User: The target is a TerB family tellurite resistance protein from a Cytophagales bacterium, and the binder is an antibody Fv.
Target sequence: MFELFESKKTKQIQKHLRNMVILGASDGQLQQTEKEILLKIGTRHGLKKSAIEKIMANPGHKHLPLGKNNEERFQQVYDMVEMTLSDGIAHETELHFCVEMAEKLGFQKSVVGLLIRKISLSIIEGTDKETIKKEVIALLPSFAL
Starting heavy-chain and light-chain: VH: EVKLEESGGGLVQPGGSMKLSCAASGFNLKKYKIDWVRQSPEKGLEWVAEIHSKSRNYAIHYAESVKGRFTVSRDDSKSSVYLQMNSLRAEDTGIYYCSGPLKDYWGQGTLVTVSA VL: QVVLTQSPGIMSASPGEKVTITCSASSSVEYIYWFQQKPGTSPKLWIYSTKFLASGVPARFRGSGSGTSYSLTISRMEAEDAATYYCQQSDSLPPTFGGGTKLEIK

The predicted pose of the binder on its target:
Amino acid sequence: MFELFESKKTKQIQKHLRNMVILGASDGQLQQTEKEILLKIGTRHGLKKSAIEKIMANPGHKHLPLGKNNEERFQQVYDMVEMTLSDGIAHETELHFCVEMAEKLGFQKSVVGLLIRKISLSIIEGTDKETIKKEVIALLPSFAL
Amino acid sequence: EVKLEESGGGLVQPGGSMKLSCAASGFNLKKYKIDWVRQSPEKGLEWVAEIHSKSRNYAIHYAESVKGRFTVSRDDSKSSVYLQMNSLRAEDTGIYYCSGPLKDYWGQGTLVTVSA
Amino acid sequence: QVVLTQSPGIMSASPGEKVTITCSASSSVEYIYWFQQKPGTSPKLWIYSTKFLASGVPARFRGSGSGTSYSLTISRMEAEDAATYYCQQSDSLPPTFGGGTKLEIK
Repeated sequence: MFELFESKKTKQIQKHLRNMVILGASDGQLQQTEKEILLKIGTRHGLKKSAIEKIMANPGHKHLPLGKNNEERFQQVYDMVEMTLSDGIAHETELHFCVEMAEKLGFQKSVVGLLIRKISLSIIEGTDKETIKKEVIALLPSFAL
Repeated sequence: EVKLEESGGGLVQPGGSMKLSCAASGFNLKKYKIDWVRQSPEKGLEWVAEIHSKSRNYAIHYAESVKGRFTVSRDDSKSSVYLQMNSLRAEDTGIYYCSGPLKDYWGQGTLVTVSA
Repeated sequence: QVVLTQSPGIMSASPGEKVTITCSASSSVEYIYWFQQKPGTSPKLWIYSTKFLASGVPARFRGSGSGTSYSLTISRMEAEDAATYYCQQSDSLPPTFGGGTKLEIK
């Protein structure tokens, strides 16, 4: 049971990493700095370097569409932030990377930093996901998606 | 609400020792790095030390000016970080802050005065 | 270690005036952080990752720069903006702060 749970968690981690690779490559090839950040995030979640490099080499889709409604948009951003913050290390460069990925996903540049920051601080403070979702969704129209 | 609260400061003679505490509440301290930063009129803000979480093997780094004299430690079960200061010098005088995740959380500081 | 040099050390500005504070690094850094501090209080994160405003920071503030040259700009000075501003890098150990810029209201 624990090993099956670990396999499902690993697949979920790989899915989120693949989504970030798709976003990073949406305007062309991944930049070297983006590759380095993705390797760092994936390794922190227990993925082997070879598995991460395989994902980066074969991203699949050309782009990842912005969610059709505010719940999907929240989930997309929340997953990126939660993956960045897992293992309890909040690195400034990785949060900046999250902001860049959200911009490529379709969020407005002028306010996306405040959105990512609010989710990050709420997770650090231990706010439950449903409360975070309600607060963030209330802000999404203000961010002019 | 995240709160960091420093304590243990006061007056101490040169060559003396003092232990500062940083009590954390409102977040899971064991997941995050904590920094000690001090401030004086002469030097402004000066980073002193950091202690990483267990996931980074509790890695510790010190400013060169305090290395060998100061020791940082943490007790995640008490949600606390400590700064043991030995062989104190006049230039160690200042307000000592602990700083939390994302540089966003700071305590109110505790004053350390090293004076003959 | 990376030395951050802020300029000016102290300045005054009238309400409505544009203010620019600079932070020069002795070697290239990727990100600069700005802190605001008022007397008797702790530093507050003001701008993170060079250009993003921290929570509650007014939109009149802007951060910019790259490499060794960074700035904090206030488009229209207000009395509440009077404070000391510090830049910080933490790309390389040790993390270092600038010497501060004391901004006063005329």
Every structure and binding effect discussed here is computed from predicted structures; none has been measured.

User: Numbering residues sequentially along each chain, start with heavy-chain R56->L + light-chain Y48->E + light-chain S49->W. If these edits were made, would you call the result a stronger or weaker binder?

Expert: Much weaker, by prediction, so the starting design remains the current lead. Heavy-chain R56, in CDR-H2, lies against the target's I89 and hydrogen-bonds to its H91, though near the like-charged R44. Light-chain Y48, a framework residue, hydrogen-bonds to the backbone of G113 and covers R117, while S49 in CDR-L2 touches H96. With all three changed, the model cannot settle on a reliable placement. Losing the Y48 ring for a small acid may contribute, but the edits came together and can't be separated.

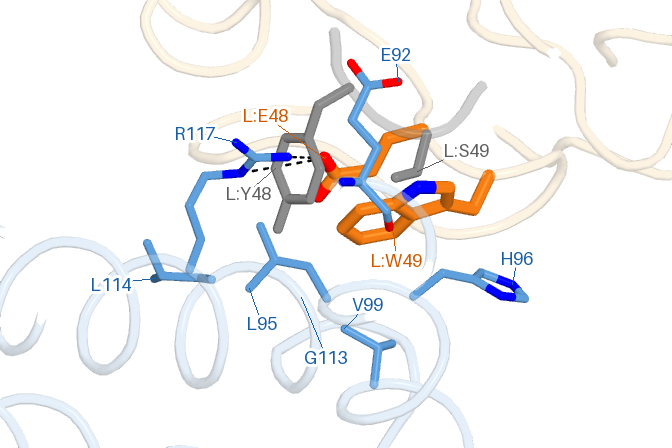
Light-chain S49->W and Y48->E near target residues E92, H96, G113 and R117, with the old side chains in gray, the new in orange and the target in blue. Throughout, dashed lines are the polar contacts of just the one model drawn; the description keeps to bonds found in a majority of the models.

User: Next round: light-chain Y31->L alone, in CDR-L1. Is binding to the target tightened or loosened?

Expert: Loosened, by the look of the prediction, so Y31 stays. Y31 rests on the target's T93 and H96. L31 still reaches T93 and now meets E92, but loses H96, and heavy-chain K103 no longer packs against E92. A likely reason is that leucine gives up an aromatic surface that suited H96.

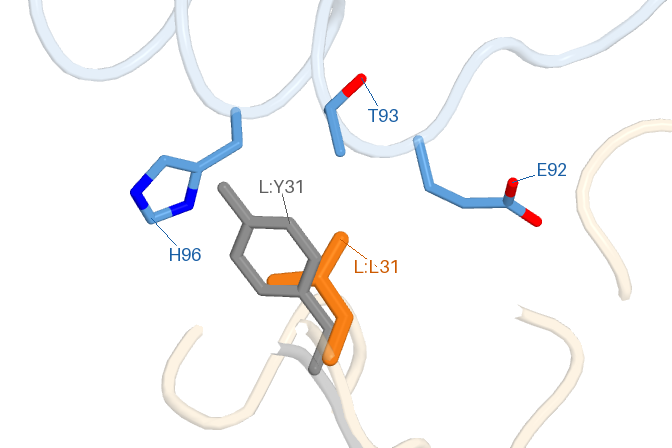
Light-chain Y31->L beside target residues E92, T93 and H96.

User: Now heavy-chain N28->L + heavy-chain D104->E + light-chain Y31->L. What's the effect on binding to the target?

Expert: Positive, according to the model, and all three edits carry forward into the current lead. In CDR-H1, N28 makes only glancing contact with I124; L28 pairs backbone to backbone with I124 and packs against G126. In CDR-H3, E104 keeps D104's salt bridge with the target's R117 and its contact with L121. L31 holds H96 this time but gives up T93. Since Y31->L alone is predicted to hurt, the gain probably depends on the heavy-chain edits, though nothing separates those two.

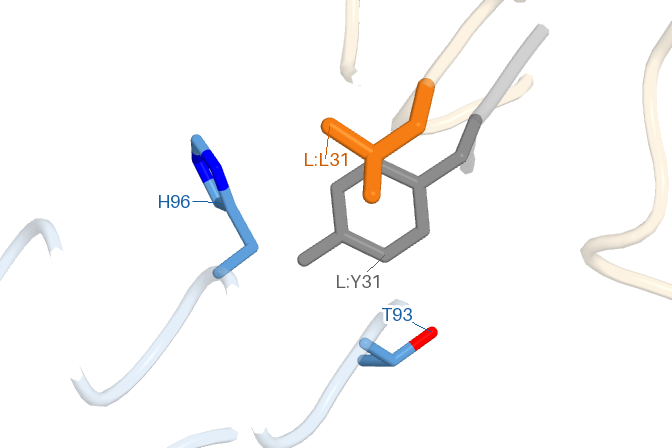
Light-chain Y31->L beside target residues T93 and H96.

User: Take heavy-chain Y105->H + light-chain Y48->M + light-chain F52->H. Is this variant worse at binding than the current lead?

Expert: Yes, far worse in the predictions, and the current lead stands. Y105, in CDR-H3, packs against L121, I124 and E125 and hydrogen-bonds to E125. Y48 holds the G113 backbone and R117, and F52 in CDR-L2 fills in against V99 and G113. After the edits, no dependable arrangement emerges. Three aromatic side chains are replaced at once, two of them by more polar histidine, which may strip away too much nonpolar surface; the share of each is unknown.

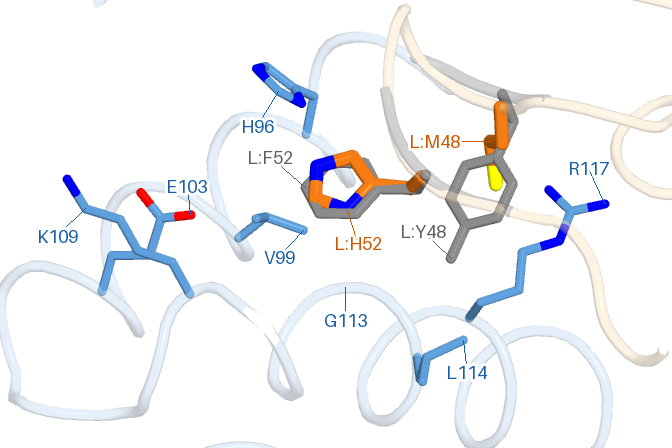
Light-chain F52->H and Y48->M, laid onto the earlier design's pose, near target residues V99, G113 and R117.

User: Could heavy-chain L102->F, in CDR-H3, give the binder a tighter hold on the target?

Expert: No, a much looser hold is predicted, and L102 stays. It touches the target's A90, E92, L95 and I124, while its own backbone hydrogen-bonds to R117. With F102 the modelled interface loses its definition. Phenylalanine is also greasy, so the likelier problem is size: the larger ring may not fit where leucine does.

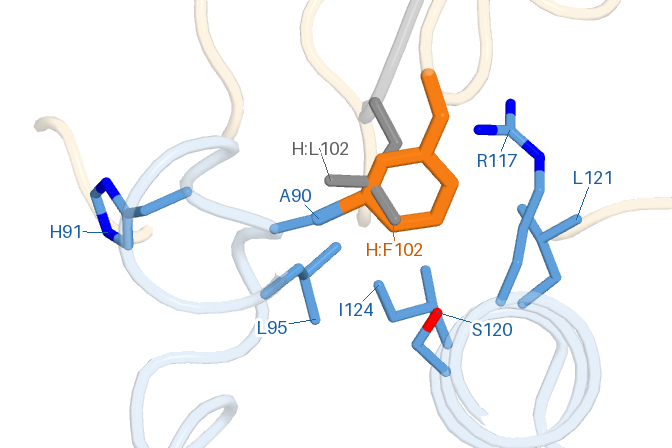
Heavy-chain L102->F near target residues A90, L95, R117, L121 and I124.

User: How does heavy-chain I34->M + heavy-chain R56->Q + light-chain E30->K alter the way the binder recognises the target?

Expert: Recognition improves, as modelled, and all three edits join the current lead. The contacts hardly explain it. I34, in CDR-H1, has no steady target contact, and neither does M34. In CDR-H2, Q56 rests on I89 just as R56 does. In CDR-L1, E30 lightly brushes T33 and T93, whereas K30 brushes only T93. Removing a positive charge from the neighborhood of the target's R44 might help, but no variant isolates that.

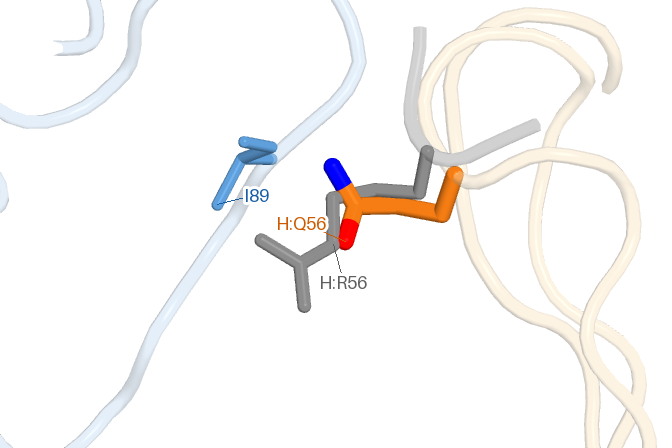
Heavy-chain R56->Q beside target residue I89.

User: If light-chain Y48->L were made, would you call the result a stronger or weaker binder?

Expert: Much weaker, the model says, so Y48 stays. L48 still covers R117 but loses the hydrogen bond to the G113 backbone. Contacts across the interface go too: heavy-chain F27 leaves E125, and L28 loses both its backbone pairing with I124 and its packing on G126. This edit was made alone, so the drop belongs to position 48. The missing aromatic ring is a plausible cause, since leucine offers a smaller surface.

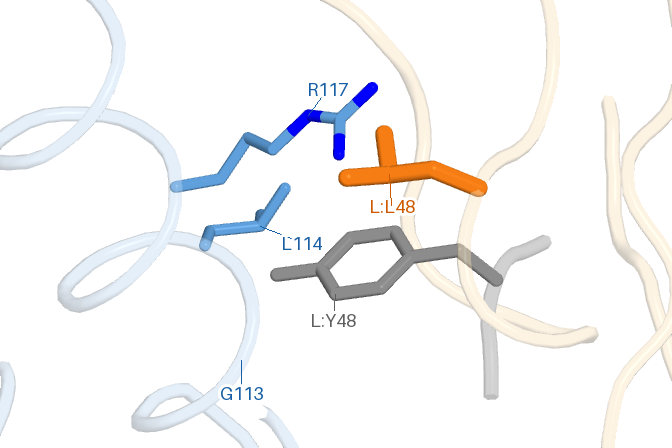
Light-chain Y48->L near target residues G113, L114 and R117.

User: With heavy-chain G26->M, in CDR-H1, is binding to the target tightened or loosened?

Expert: Seemingly neither; the prediction is about level, and G26 is kept. G26 only grazes the target's E125, and so does M26. The longer side chain finds no new partner, which fits the flat result.

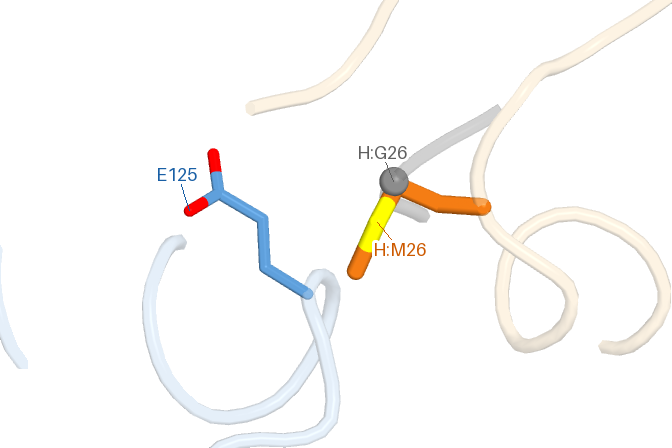
Heavy-chain G26->M beside target residue E125.

User: What's the effect of heavy-chain L28->Y + light-chain S90->Y + light-chain D91->N on binding?

Expert: Negative, in the predictions, and none of the three is adopted. Y28 loses L28's backbone pairing with I124 and its contact with G126, keeping just a light touch on I124. F27 also lets go of E125. In CDR-L3, position 90 has no steady contact before or after, and position 91 merely skims T93 either way. The visible losses are around position 28, where the bulkier tyrosine may fit less well, but the edits were made together.

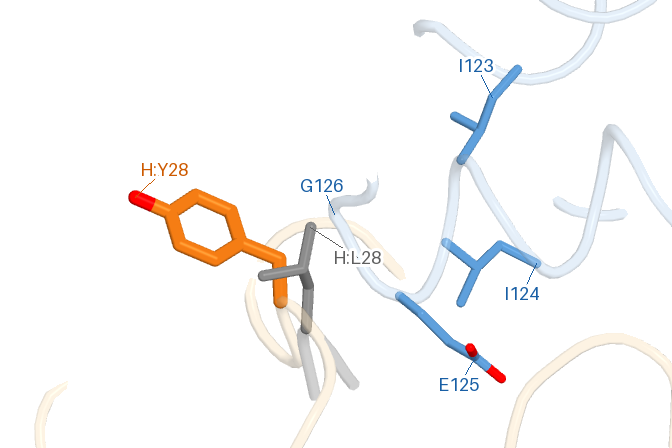
Heavy-chain L28->Y near target residues I124, E125 and G126.

User: Is the heavy-chain L29->F variant, again in CDR-H1, worse at binding than the current lead?

Expert: No, it's better, by prediction, and F29 enters the current lead. Neither L29 nor F29 steadily touches the target, so direct contacts don't explain the gain. The larger aromatic side chain may act indirectly, by supporting the loop from within the antibody, but that is only a guess.

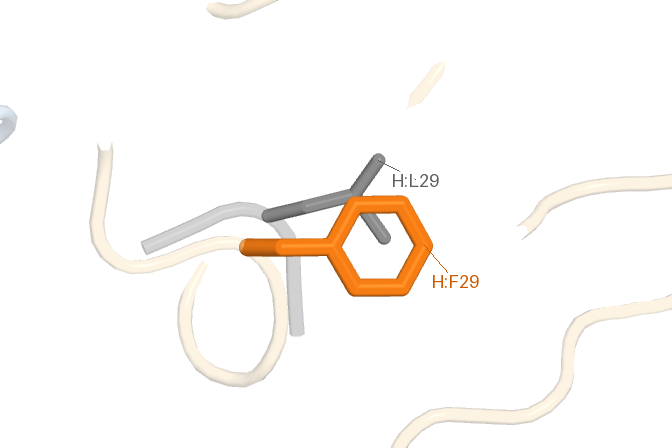
Heavy-chain L29->F, with no target residue close enough to be drawn.

User: Back to CDR-H3: could heavy-chain L102->R give the binder a tighter hold on the target?

Expert: No, the hold is predicted to be far looser, and L102 stays. The leucine's contacts with A90, E92, L95 and I124 give way to an interface the model can't place with confidence. Arginine is longer and charged, a poor match for the largely nonpolar surroundings, even with E92 nearby.

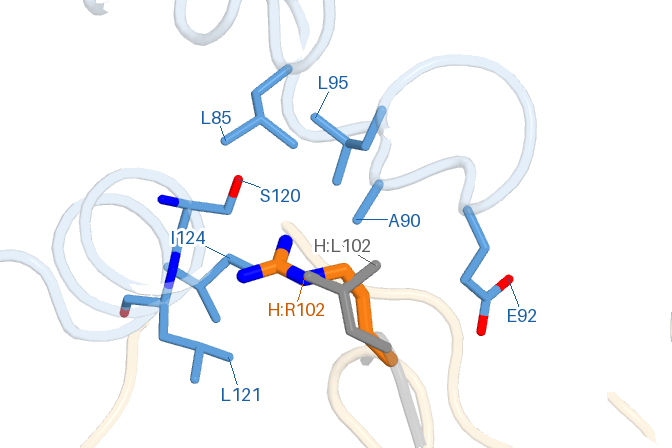
Heavy-chain L102->R, laid onto the earlier design's pose, near target residues A90, E92, L95, L121 and I124.

User: How does heavy-chain S55->N + heavy-chain P101->I + light-chain Y33->S alter the way the binder recognises the target?

Expert: Recognition worsens, in the model's view, so none is carried forward. In CDR-H2, S55 hydrogen-bonds to the backbone of D87; N55 hardly meets that residue. In CDR-H3, I101 packs on I124 as P101 does. In CDR-L1, Y33 packs against E92, while S33 hydrogen-bonds to it, and light-chain S49 adds a backbone hydrogen bond there. Yet F27 loses E125 and L102 loses E92. Smaller S33 offers less surface, a possible factor, but the blame can't be divided.

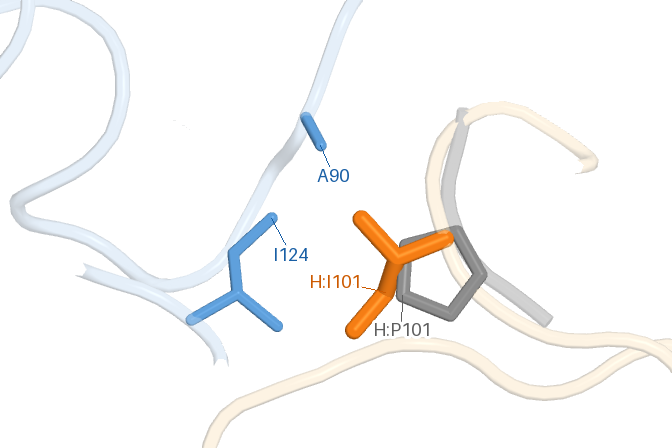
Heavy-chain P101->I beside target residues A90 and I124.

User: If heavy-chain F27->G + heavy-chain Y32->H + light-chain F52->N were made, would you call the result a stronger or weaker binder?

Expert: Much weaker, on the predictions, and the current lead is unchanged. In CDR-H1, F27 packs on I124 and E125, but G27 only skims them. Y32 covers G88, A90 and I124; H32 gains a hydrogen bond to the G88 backbone but loses A90. F52's contacts with V99 and G113 vanish with N52. Y105 still packs on L121, which evidently doesn't compensate. The shared loss of nonpolar surface is the likely reason, with no single edit isolated.

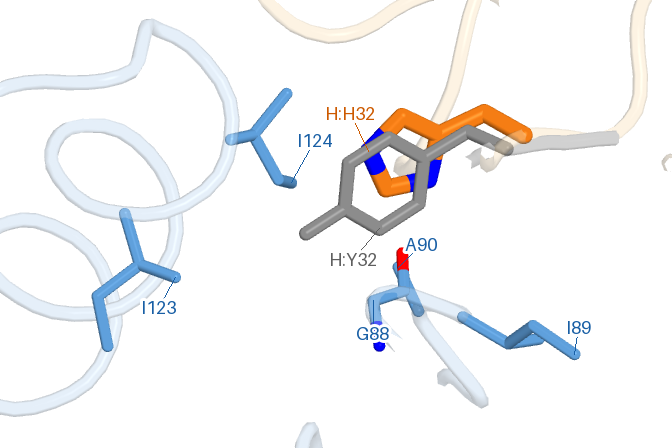
Heavy-chain Y32->H near target residues G88, A90 and I124.

User: With heavy-chain Y32->F + light-chain Y48->F + light-chain S49->N, is binding to the target tightened or loosened?

Expert: Seemingly neither; the predicted result is comparable, and the current lead is kept. F32 retains Y32's contacts with G88, A90 and I124. F48 loses the hydrogen bond to G113 but packs on G113, L114 and R117. N49 still touches H96 and adds a hydrogen bond to it. L102 and Y105 also pack on L121. Keeping both aromatic rings probably helps preserve binding, though N49 could be offsetting a loss.

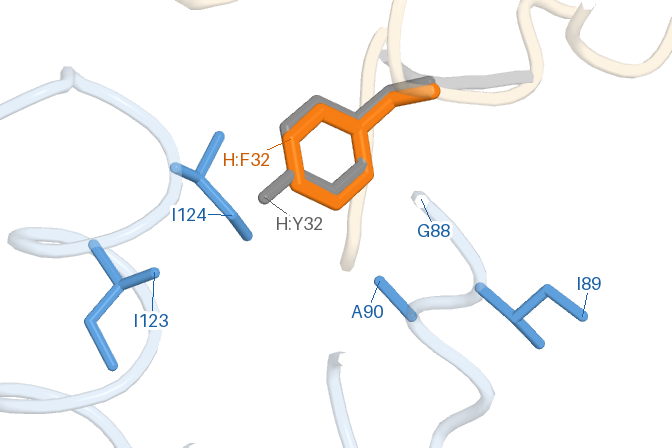
Heavy-chain Y32->F near target residues G88, A90 and I124.

User: Which design comes out best overall?

Expert: The one carrying heavy-chain N28->L + L29->F + I34->M + R56->Q + D104->E and light-chain E30->K + Y31->L. It is predicted to bind far better than the start.
Best design, heavy-chain and light-chain: VH: EVKLEESGGGLVQPGGSMKLSCAASGFLFKKYKMDWVRQSPEKGLEWVAEIHSKSQNYAIHYAESVKGRFTVSRDDSKSSVYLQMNSLRAEDTGIYYCSGPLKEYWGQGTLVTVSA VL: QVVLTQSPGIMSASPGEKVTITCSASSSVKLIYWFQQKPGTSPKLWIYSTKFLASGVPARFRGSGSGTSYSLTISRMEAEDAATYYCQQSDSLPPTFGGGTKLEIK

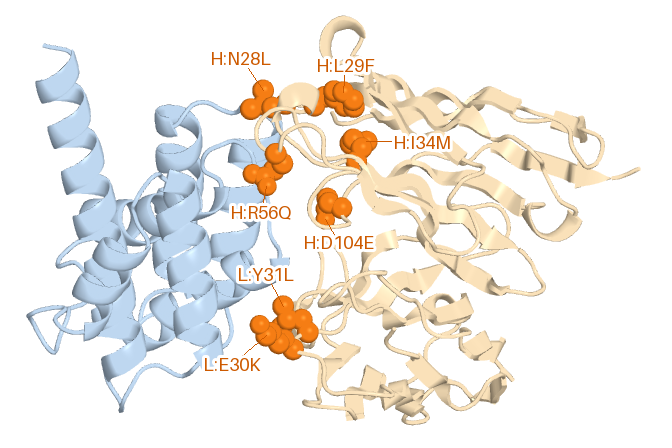
The whole complex, with the target in pale blue, the binder in pale orange and the side chains that differ from the start as orange spheres.

User: So what does this target want from a binder?

Expert: The predictions favor a mostly nonpolar, aromatic surface with a few well-placed charges. The clearest demand is leucine at heavy-chain 102, against A90, L95 and I124: phenylalanine and arginine each fail there alone. Light-chain 48 wants an aromatic ring by G113 and R117; leucine alone fails, while phenylalanine is tolerated alongside other edits.

Heavy-chain 32 also seems to want a ring, and F27, Y105 and light-chain F52 look worth keeping, though their replacements were only tested in groups. Heavy-chain 28 appears to suit leucine better than tyrosine, with the same caution. An acid at heavy-chain 104, either D or E, can pair with R117, and K103 pairs with E92, though K103 itself was never varied. S55 is a sensible keep for its bond to D87.

Light-chain 31 depends on context: leucine hurts alone but sits in the best design. Avoid bulk or charge at heavy-chain 102, and avoid trading away several aromatic contacts at once. Finally, F29 shows that a residue without target contact can still matter in the predictions.